A helical minibinder against an Alteromonas adenosyltransferase

The binder covers a mixed surface on cob(I)yrinic acid a,c-diamide adenosyltransferase from Alteromonas. Helices bearing acidic and basic side chains lie beside a nonpolar patch, formed by an extended loop, a helical phenylalanine and the end of the chain. All structures and outcomes here are computed, so each verdict reflects a prediction about the interface and not a measured affinity.

Target sequence: MKIYTRTGDKGSTQIYADKAVRVDKDDLVVQSYGDMDELNSHIGLLAAYVAARHKPMLHDIQRNLFQAGFAISASSTLTQTDVENLETLIDSITNKMQPNTTFVLPGGSKAAAQAHVCRAVCRRAERAVISLSKHYEVPEVVHAYLNRLSDFLFTFARFMNVEAGVEETKV

Starting binder, 81 residues in four helices: MKHFFSEKTRKEILEYFKENGFTASAANSLILELIEEEPDLSEEEKKKMIKDLLEIAIDHLEKNGGDKRNLRILKEYLKYQ

Co-folded model of the target and the binder:
């Protein structure tokens, strides 16, 4: 849920949505699992669009998403090291690109466009887990992983356009 | 004026970053939504908006000792606006 200013200094957007969103605890759990499952499926599709050398990394991310789901209601192998691995991937990719930091329309090559779809779904999954955490404990590593994963997907989308020689459209 | 956004709106933008992460990814999403809602913004107005938005996130990270990786990345984006 986002409510934004319409014209900067000239006015304000109503930040208010509904005053109360009444959601059953069980619905929040189902929504969180559903969003993570959808994310995982989209990353599988991303893996189909990328060069073979990138597939193992994306498959590892898919395995970690299963572990993130397990962490909500059971024991899990997800750890801070998995978050650090995403950070290492971001740095590795960033070092292969020119420092050209413009804001862009999500798109470009098929792999880049799909990575942006994954990024958007990842952000929705993170919000669902945040909502769930208001009602019972969710391990912090789940929040950290989903948050960093959206960063990785943003960076990876840029990288897929660089590899494809596709110029991104500025906002 | 010093800032593109009003102080009320700057507070709302800060809450957005707290909820969605202090990242270029989150910034890109918010910028696109703002531009979609205000299609008449000139290129100069977009630059001012983007700079102000980034400064909100950067100032918060600096004051509160936030994620240094995120801070570095956001500063690079600000530099190239």
């Amino acid at each position: 849920m986002k409510i934004y200013t319409r014209t900067g200094d000239k006015g304000s957007t109503q930040i208010y949505a509904d005053k109360a969103v009444r959601v059953d605890k069980d619905d929040l759990v189902v929504q969180s699992y559903g969003d993570m499952d959808e994310l995982n499926s989209h990353i599988g599709l991303l893996a189909a669009y990328v060069a073979a050398r990138h597939k193992p990394m994306l498959h590892d991310i898919q395995r970690n998403l299963f572990q993130a789901g397990f962490a909500i209601s059971a024991s899990s192998t997800l750890t801070q090291t998995d978050v650090e691995n995403l950070e290492t991937l971001i740095d590795s990719i960033t070092n292969k690109m020119q420092p050209n930091t413009t804001f862009v329309l999500p798109g470009g090559s098929k792999a880049a466009a799909q990575a942006h779809v994954c990024r958007a779904v990842c952000r929705r999954a993170e919000r669902a887990v945040i909502s769930l955490s208001k009602h019972y404990e969710v391990p912090e590593v789940v929040h950290a992983y989903l948050n960093r994963l959206s960063d990785f997907l943003f960076t990876f989308a840029r990288f897929m356009n660089v590899e494809a020689g596709v110029e991104e459209t500025k906002v | 004026m010093k800032h593109f956004f009003s102080e009320k709106t700057r507070k709302e933008i800060l809450e957005y970053f707290k909820e969605n992460g202090f990242t270029a990814s989150a910034a890109n999403s918010l910028i696109l939504e703002l531009i979609e809602e205000e299609p008449d913004l000139s290129e100069e107005e977009k630059k001012k908006m983007i700079k102000d938005l980034l400064e909100i996130a950067i100032d918060h990270l600096e004051k509160n000792g936030g994620d240094k990786r995120n801070l570095r990345i956001l500063k690079e984006y600000l530099k190239y606006q």

In the starting complex, binder A27, N28, I31, I50, L54, Y77 and Q81 gather around target F103, while binder A24, S25 and N28 meet target F154. Binder D67, R69 and R72 form salt bridges with the target's helices. This design is the first incumbent, the best so far, and each mutant is made from and compared with the current incumbent.

E37D, in binder helix 2, leaves predicted affinity about the same. The substitution keeps the negative charge and shortens the side chain by one methylene, and neither residue holds a steady contact with the target. Binder Y80 newly rests against target T101, without evident benefit, and the incumbent stays.

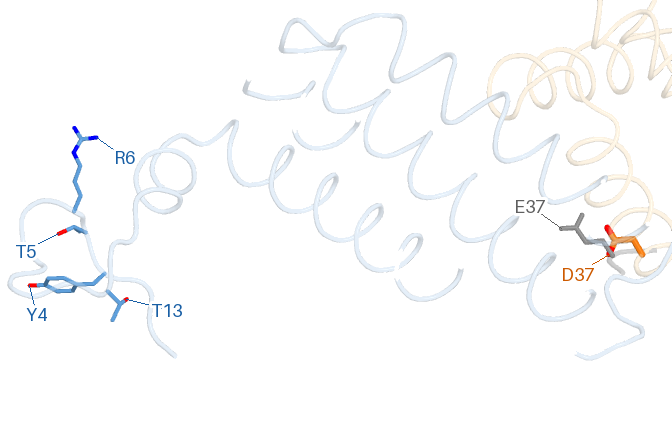
Binder E37D is shown with target Y4, T5, R6 and T13, with the old side chain gray, the new one orange and target residues blue. The close-ups each come from a single predicted structure, whose polar contacts are dashed; the description keeps to bonds found in a majority of the models.

The mutant combining L54V and R69K is predicted to bind more weakly. In the incumbent, L54 in helix 3 lies against target F103, and R69 in helix 4 leans on target E87 while pairing with D91. Valine has less reach than leucine, and lysine keeps arginine's charge without its broad guanidinium group. Either change could matter, but the mutant cannot be placed reliably on the target, so its contacts are unknown. Neither is kept.

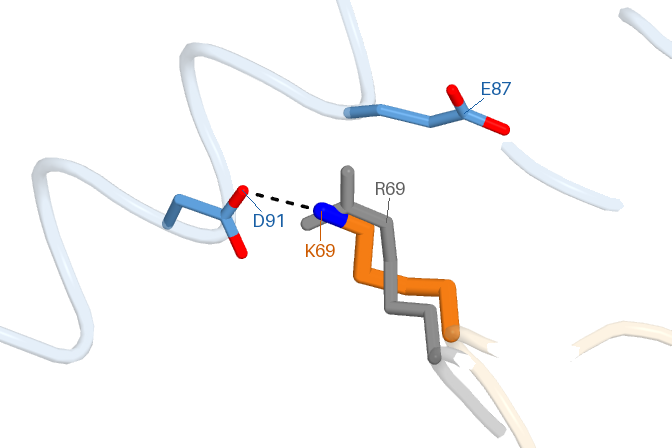
Binder R69K is shown with target E87 and D91.

E12S in helix 1 together with E33N in helix 2 scores below the incumbent. The two glutamates only graze the target, at I3 and K2 respectively, and their neutral replacements leave the binding arrangement uncertain. A change in overall charge or helix stability may contribute, but such marginal contacts do not explain the loss.

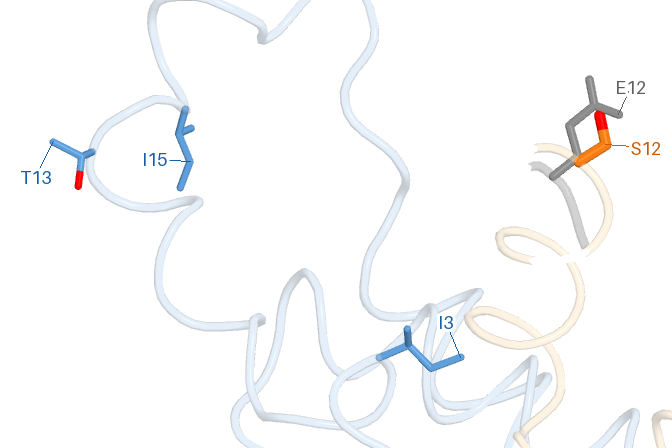
Binder E12S is shown with target I3, T13 and I15.

With E19V, in helix 1, predicted affinity is essentially unchanged. The glutamate brushes target I130, and the smaller, nonpolar valine finds no lasting partner. The backbone of neighboring binder N20 gains a hydrogen bond to target R123, but the starting design remains the incumbent.

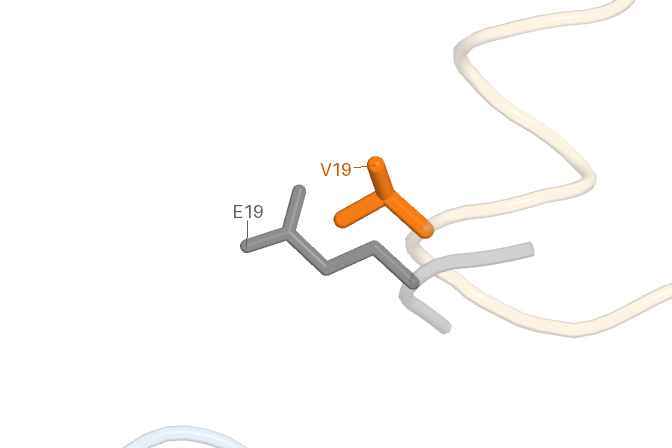
Binder E19V is shown with no target residue near enough to draw.

The mutant carrying F4S, in the binder's opening loop, and E37W scores level with the incumbent and is set aside. One aromatic ring is removed and another added, yet neither position engages the target steadily before or after. That probably explains why position 37 accepts residues as different as aspartate and tryptophan.

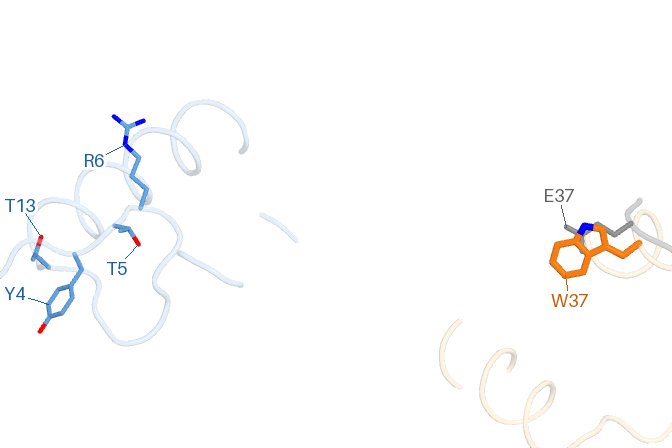
Binder E37W is shown with target Y4, T5, R6 and T13.

N28Q in helix 2 with Y77H in helix 4 is expected to bind about as well as the incumbent. Glutamine preserves asparagine's packing against target F103 and F154 and its hydrogen bond to the V104 backbone, and also reaches R119. Histidine retains tyrosine's contacts with target T101 and F103, adding T102 and F154. Meanwhile, binder S25, L32 and Q81 lose their packing against target F154, V171 and F103, respectively. Gains and losses may cancel, and the pair is not adopted.

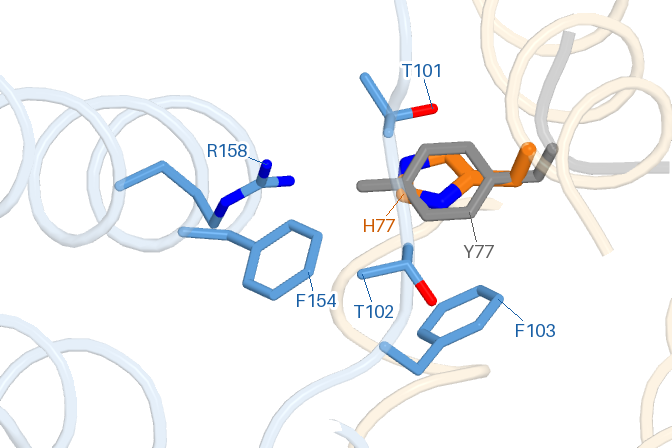
Binder Y77H is shown with target T101, T102, F103, F154 and R158.

When T23S is combined with N28Q, predicted affinity increases. In the loop before helix 2, serine keeps threonine's hydrogen bond to target D151 but, lacking the methyl group, no longer packs against it. Glutamine again lies against target F103 and F154 and bonds to the V104 backbone. Elsewhere, binder L32 loses target V171, and binder Q81 loses target F103. These contacts offer no clear reason for the gain, and neither substitution is tested alone. Both are carried forward in the new incumbent.

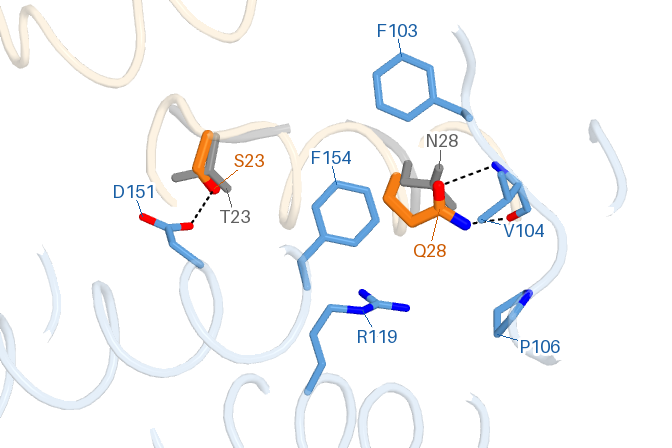
Binder N28Q and T23S are shown with target F103, V104, P106, R119, D151 and F154.

I35W, in helix 2, gives a mutant that is less likely to bind, by the model. Isoleucine rests on the target's terminal V171, and tryptophan keeps that contact while extending to L105. The added contact does not account for the decline, though the bulky indole may fit this spot less comfortably than a compact aliphatic group. Touching more of the target need not mean fitting it better.

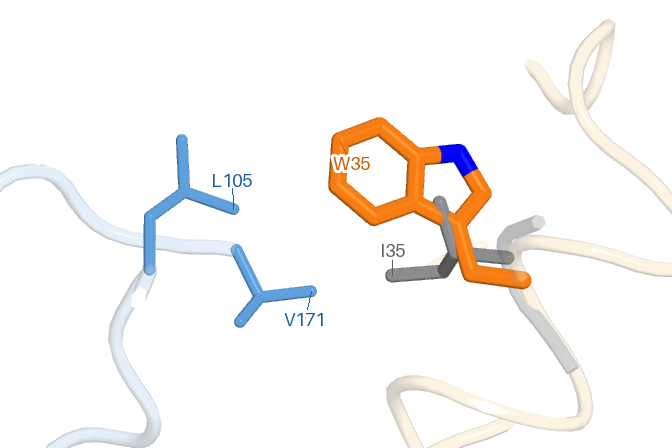
Binder I35W is shown with target L105 and V171.

The mutant with S23K and Y77G is predicted to bind much more weakly. In the incumbent, S23 hydrogen-bonds to target D151, and Y77 spreads over target T102, F103 and F154. Lysine complements aspartate in charge but is far longer than serine, while glycine removes the ring entirely and tends to destabilize helices. No dependable complex emerges, and the cost cannot be divided between the substitutions.

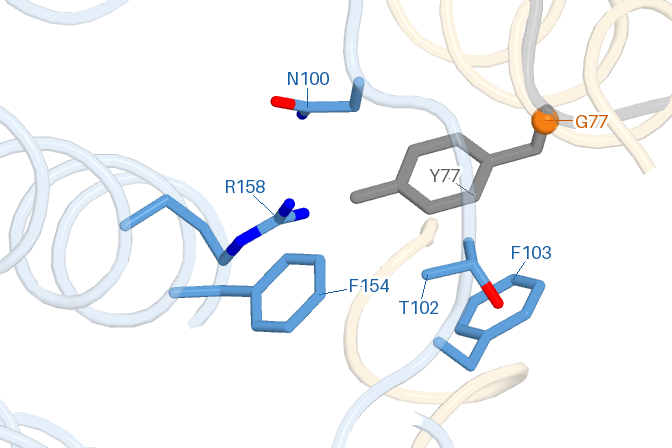
Binder Y77G, laid onto the incumbent's pose, is shown with target N100, T102, F103, F154 and R158.

D67E with Y77V scores far below the incumbent. D67, in the loop before helix 4, forms a salt bridge with target R148, whereas the longer glutamate has no stable partner despite its identical charge. Valine at 77 still touches target F103 but gives up T102 and F154. Both losses plausibly contribute, and a new hydrogen bond from binder Q81 to target T102 does not make up for them.

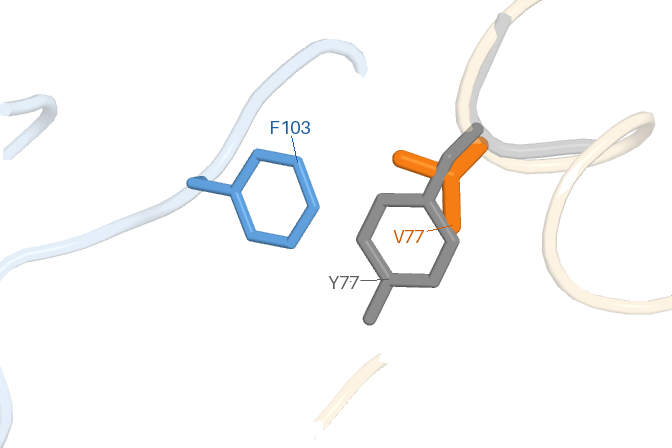
Binder Y77V is shown with target F103, with the old binder laid onto the new pose.

Predicted affinity decreases sharply with Q28L and L54A. Leucine at 28 has no side-chain amide to bond with the backbone of target V104, and alanine at 54 lacks most of the side chain that meets target F103. The mutant's position on the target is unresolved. Since both original residues touch F103, disruption around that ring is a reasonable inference, though neither substitution can be singled out.

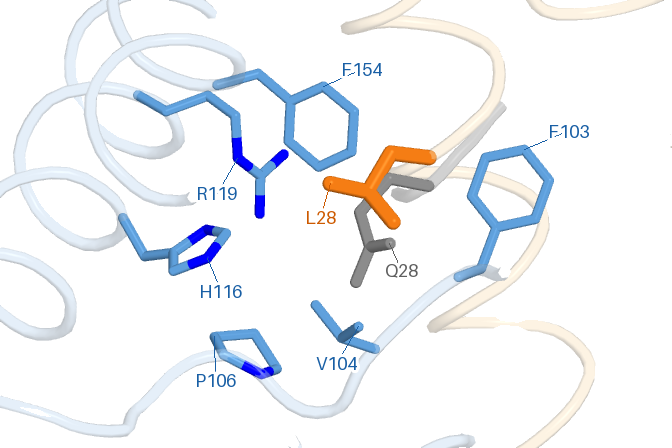
Binder Q28L, laid onto the incumbent's pose, is shown with target F103, V104, P106, H116, R119 and F154.

The mutant pairing K46I, in helix 3, with D67T is expected to be a weaker binder. The incumbent's K46 lies against target V171 and hydrogen-bonds to its backbone, and isoleucine retains only the packing. Neutral threonine at 67 loses the salt bridge to target R148. Each substitution thus removes a polar link, and either could explain the result, even though binder Y80 gains a hydrogen bond to the backbone of target P99.

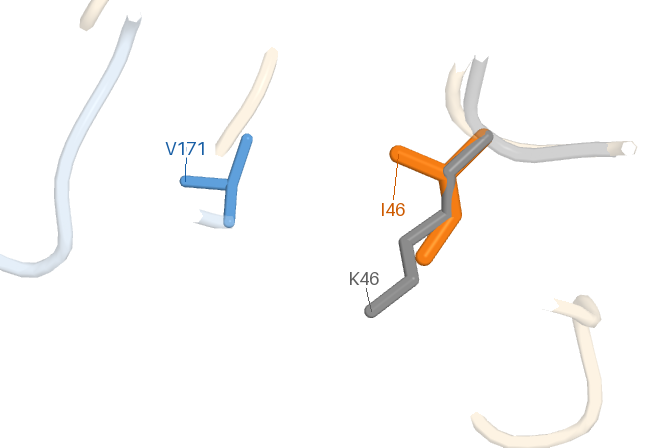
Binder K46I is shown with target V171, with the old binder laid onto the new pose.

I31S alone makes binding far less likely, by the model. From helix 2, isoleucine presses against target F103, and with serine there the binder has no well-defined placement. A small hydroxyl-bearing side chain is a poor replacement for branched hydrocarbon beside a phenyl ring. This single substitution suggests that nonpolar cover around F103 is central to the interface.

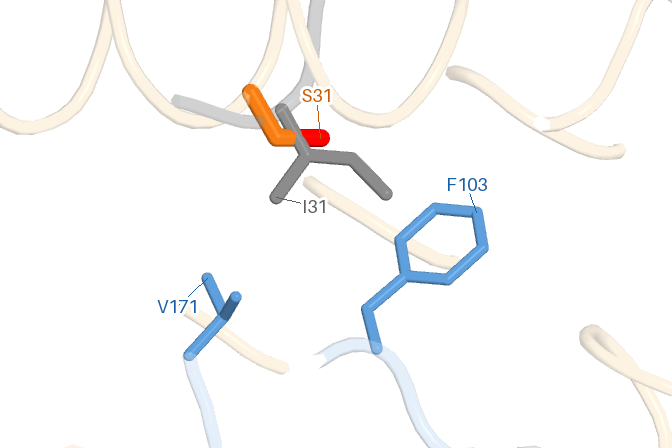
Binder I31S is shown with target F103 and V171.

S25Y, near the start of helix 2, is predicted to bind far more weakly. The incumbent's serine sits close against target R119 and S150. The mutant yields no trustworthy bound structure, but the likely difficulty is space: a phenol ring may be too large for a site where the binder approaches the target's helices so closely.

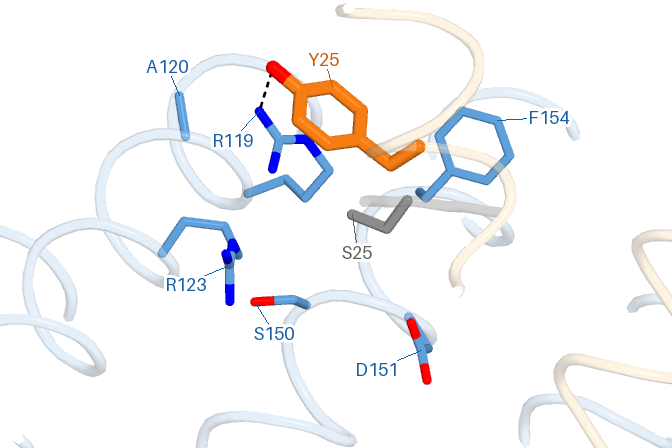
Binder S25Y is shown with target R119, A120, R123, S150, D151 and F154.

R69Y, in helix 4, is predicted to bind much more tightly. The incumbent's arginine forms salt bridges with target E87 and D91. Tyrosine gives these up, but keeps the packing against E87, adds packing against I90 and R148, and hydrogen-bonds to D91. Its ring probably suits the hydrocarbon portions of this charged patch, while its hydroxyl still offers the aspartate a partner.

The contacts also shift farther away. The backbones of binder F22 and A24 gain hydrogen bonds to target N147 and D151, respectively, and binder S25 bonds to target R119, while binder S23 loses its bond to D151. Part of the benefit may therefore come from a better seating of this segment. R69Y joins T23S and N28Q in the new incumbent.

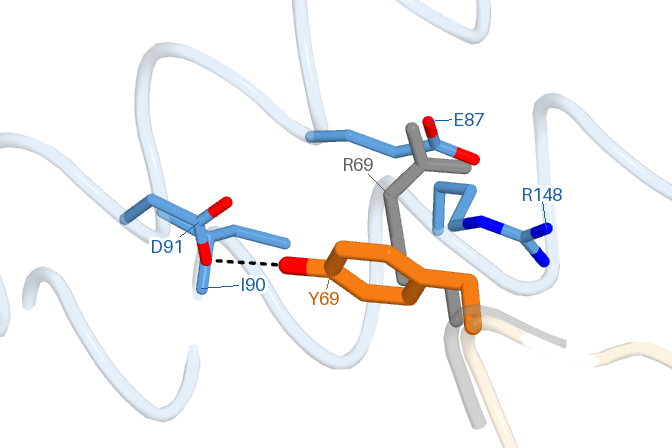
Binder R69Y is shown with target E87, I90, D91 and R148, with the old binder laid onto the new pose.

E76K, also in helix 4, makes no clear difference to predicted affinity. Glutamate hydrogen-bonds to target T101 through its own backbone, whereas lysine packs against that threonine. Neither forms a salt bridge with the target, which may be why the charge reversal is tolerated. The incumbent keeps E76.

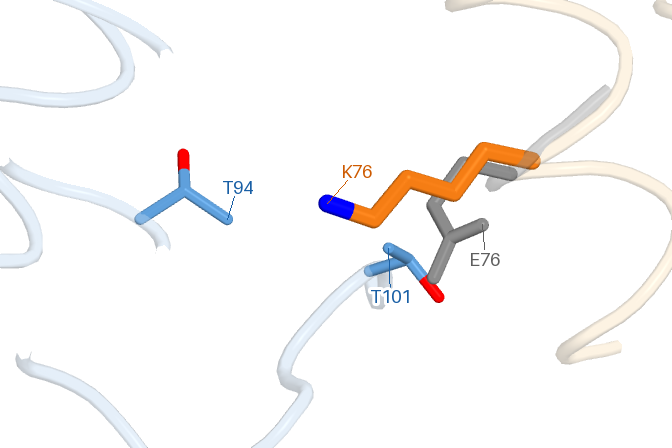
Binder E76K is shown with target T94 and T101.

L32V, in helix 2, scores on a par with the incumbent and is not retained. Leucine lies against target P106 and V171, while the shorter valine only skims those residues and V104. Close packing from this position appears dispensable, in contrast to that from adjacent binder I31.

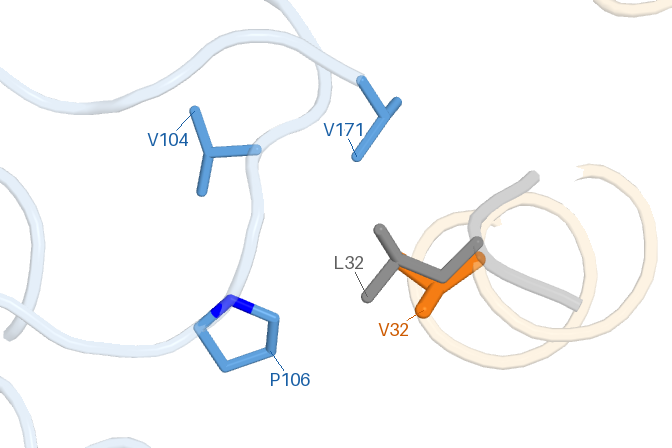
Binder L32V is shown with target V104, P106 and V171.

The best design overall carries T23S, N28Q and R69Y. It is predicted to bind much more tightly than the starting design, and its interface is modelled with confidence.

Final binder sequence: MKHFFSEKTRKEILEYFKENGFSASAAQSLILELIEEEPDLSEEEKKKMIKDLLEIAIDHLEKNGGDKYNLRILKEYLKYQ

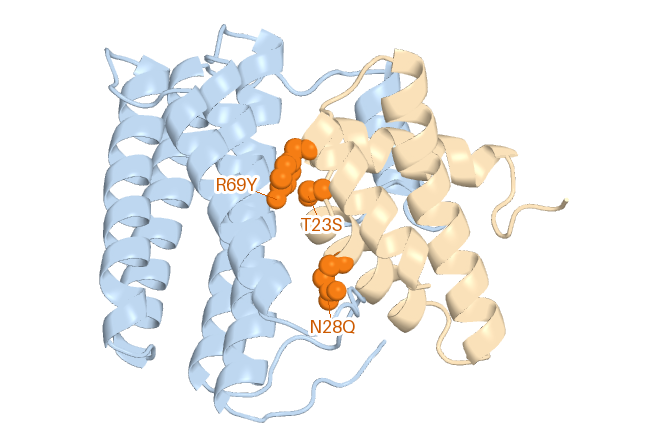
The final complex is shown with the target pale blue, the binder pale orange and the side chains changed by T23S, N28Q and R69Y as orange spheres.

Against this target, the predictions favor a nonpolar enclosure for F103 that extends onto F154. Binder I31 has the most direct support, while the case for leucine at 54 and an aromatic ring at 77 rests on paired substitutions. Within that enclosure, an amide at 28 both packs and bonds to the backbone of target V104, with glutamine favored when accompanied by serine at 23. Facing the target's helices, the preferred binder has a small residue at 25, an aspartate at 67 opposite R148, and a tyrosine at 69 that packs against E87, I90 and R148 while bonding to D91.

The predictions disfavor bulky aromatics at binder positions 25 and 35 and a small polar residue at 31. They also disfavor the combinations that trim 54, remove the ring at 77 or replace the aspartate at 67. The substitutions tried at 4, 19, 32, 37 and 76 make little difference, so these positions appear to offer the most freedom.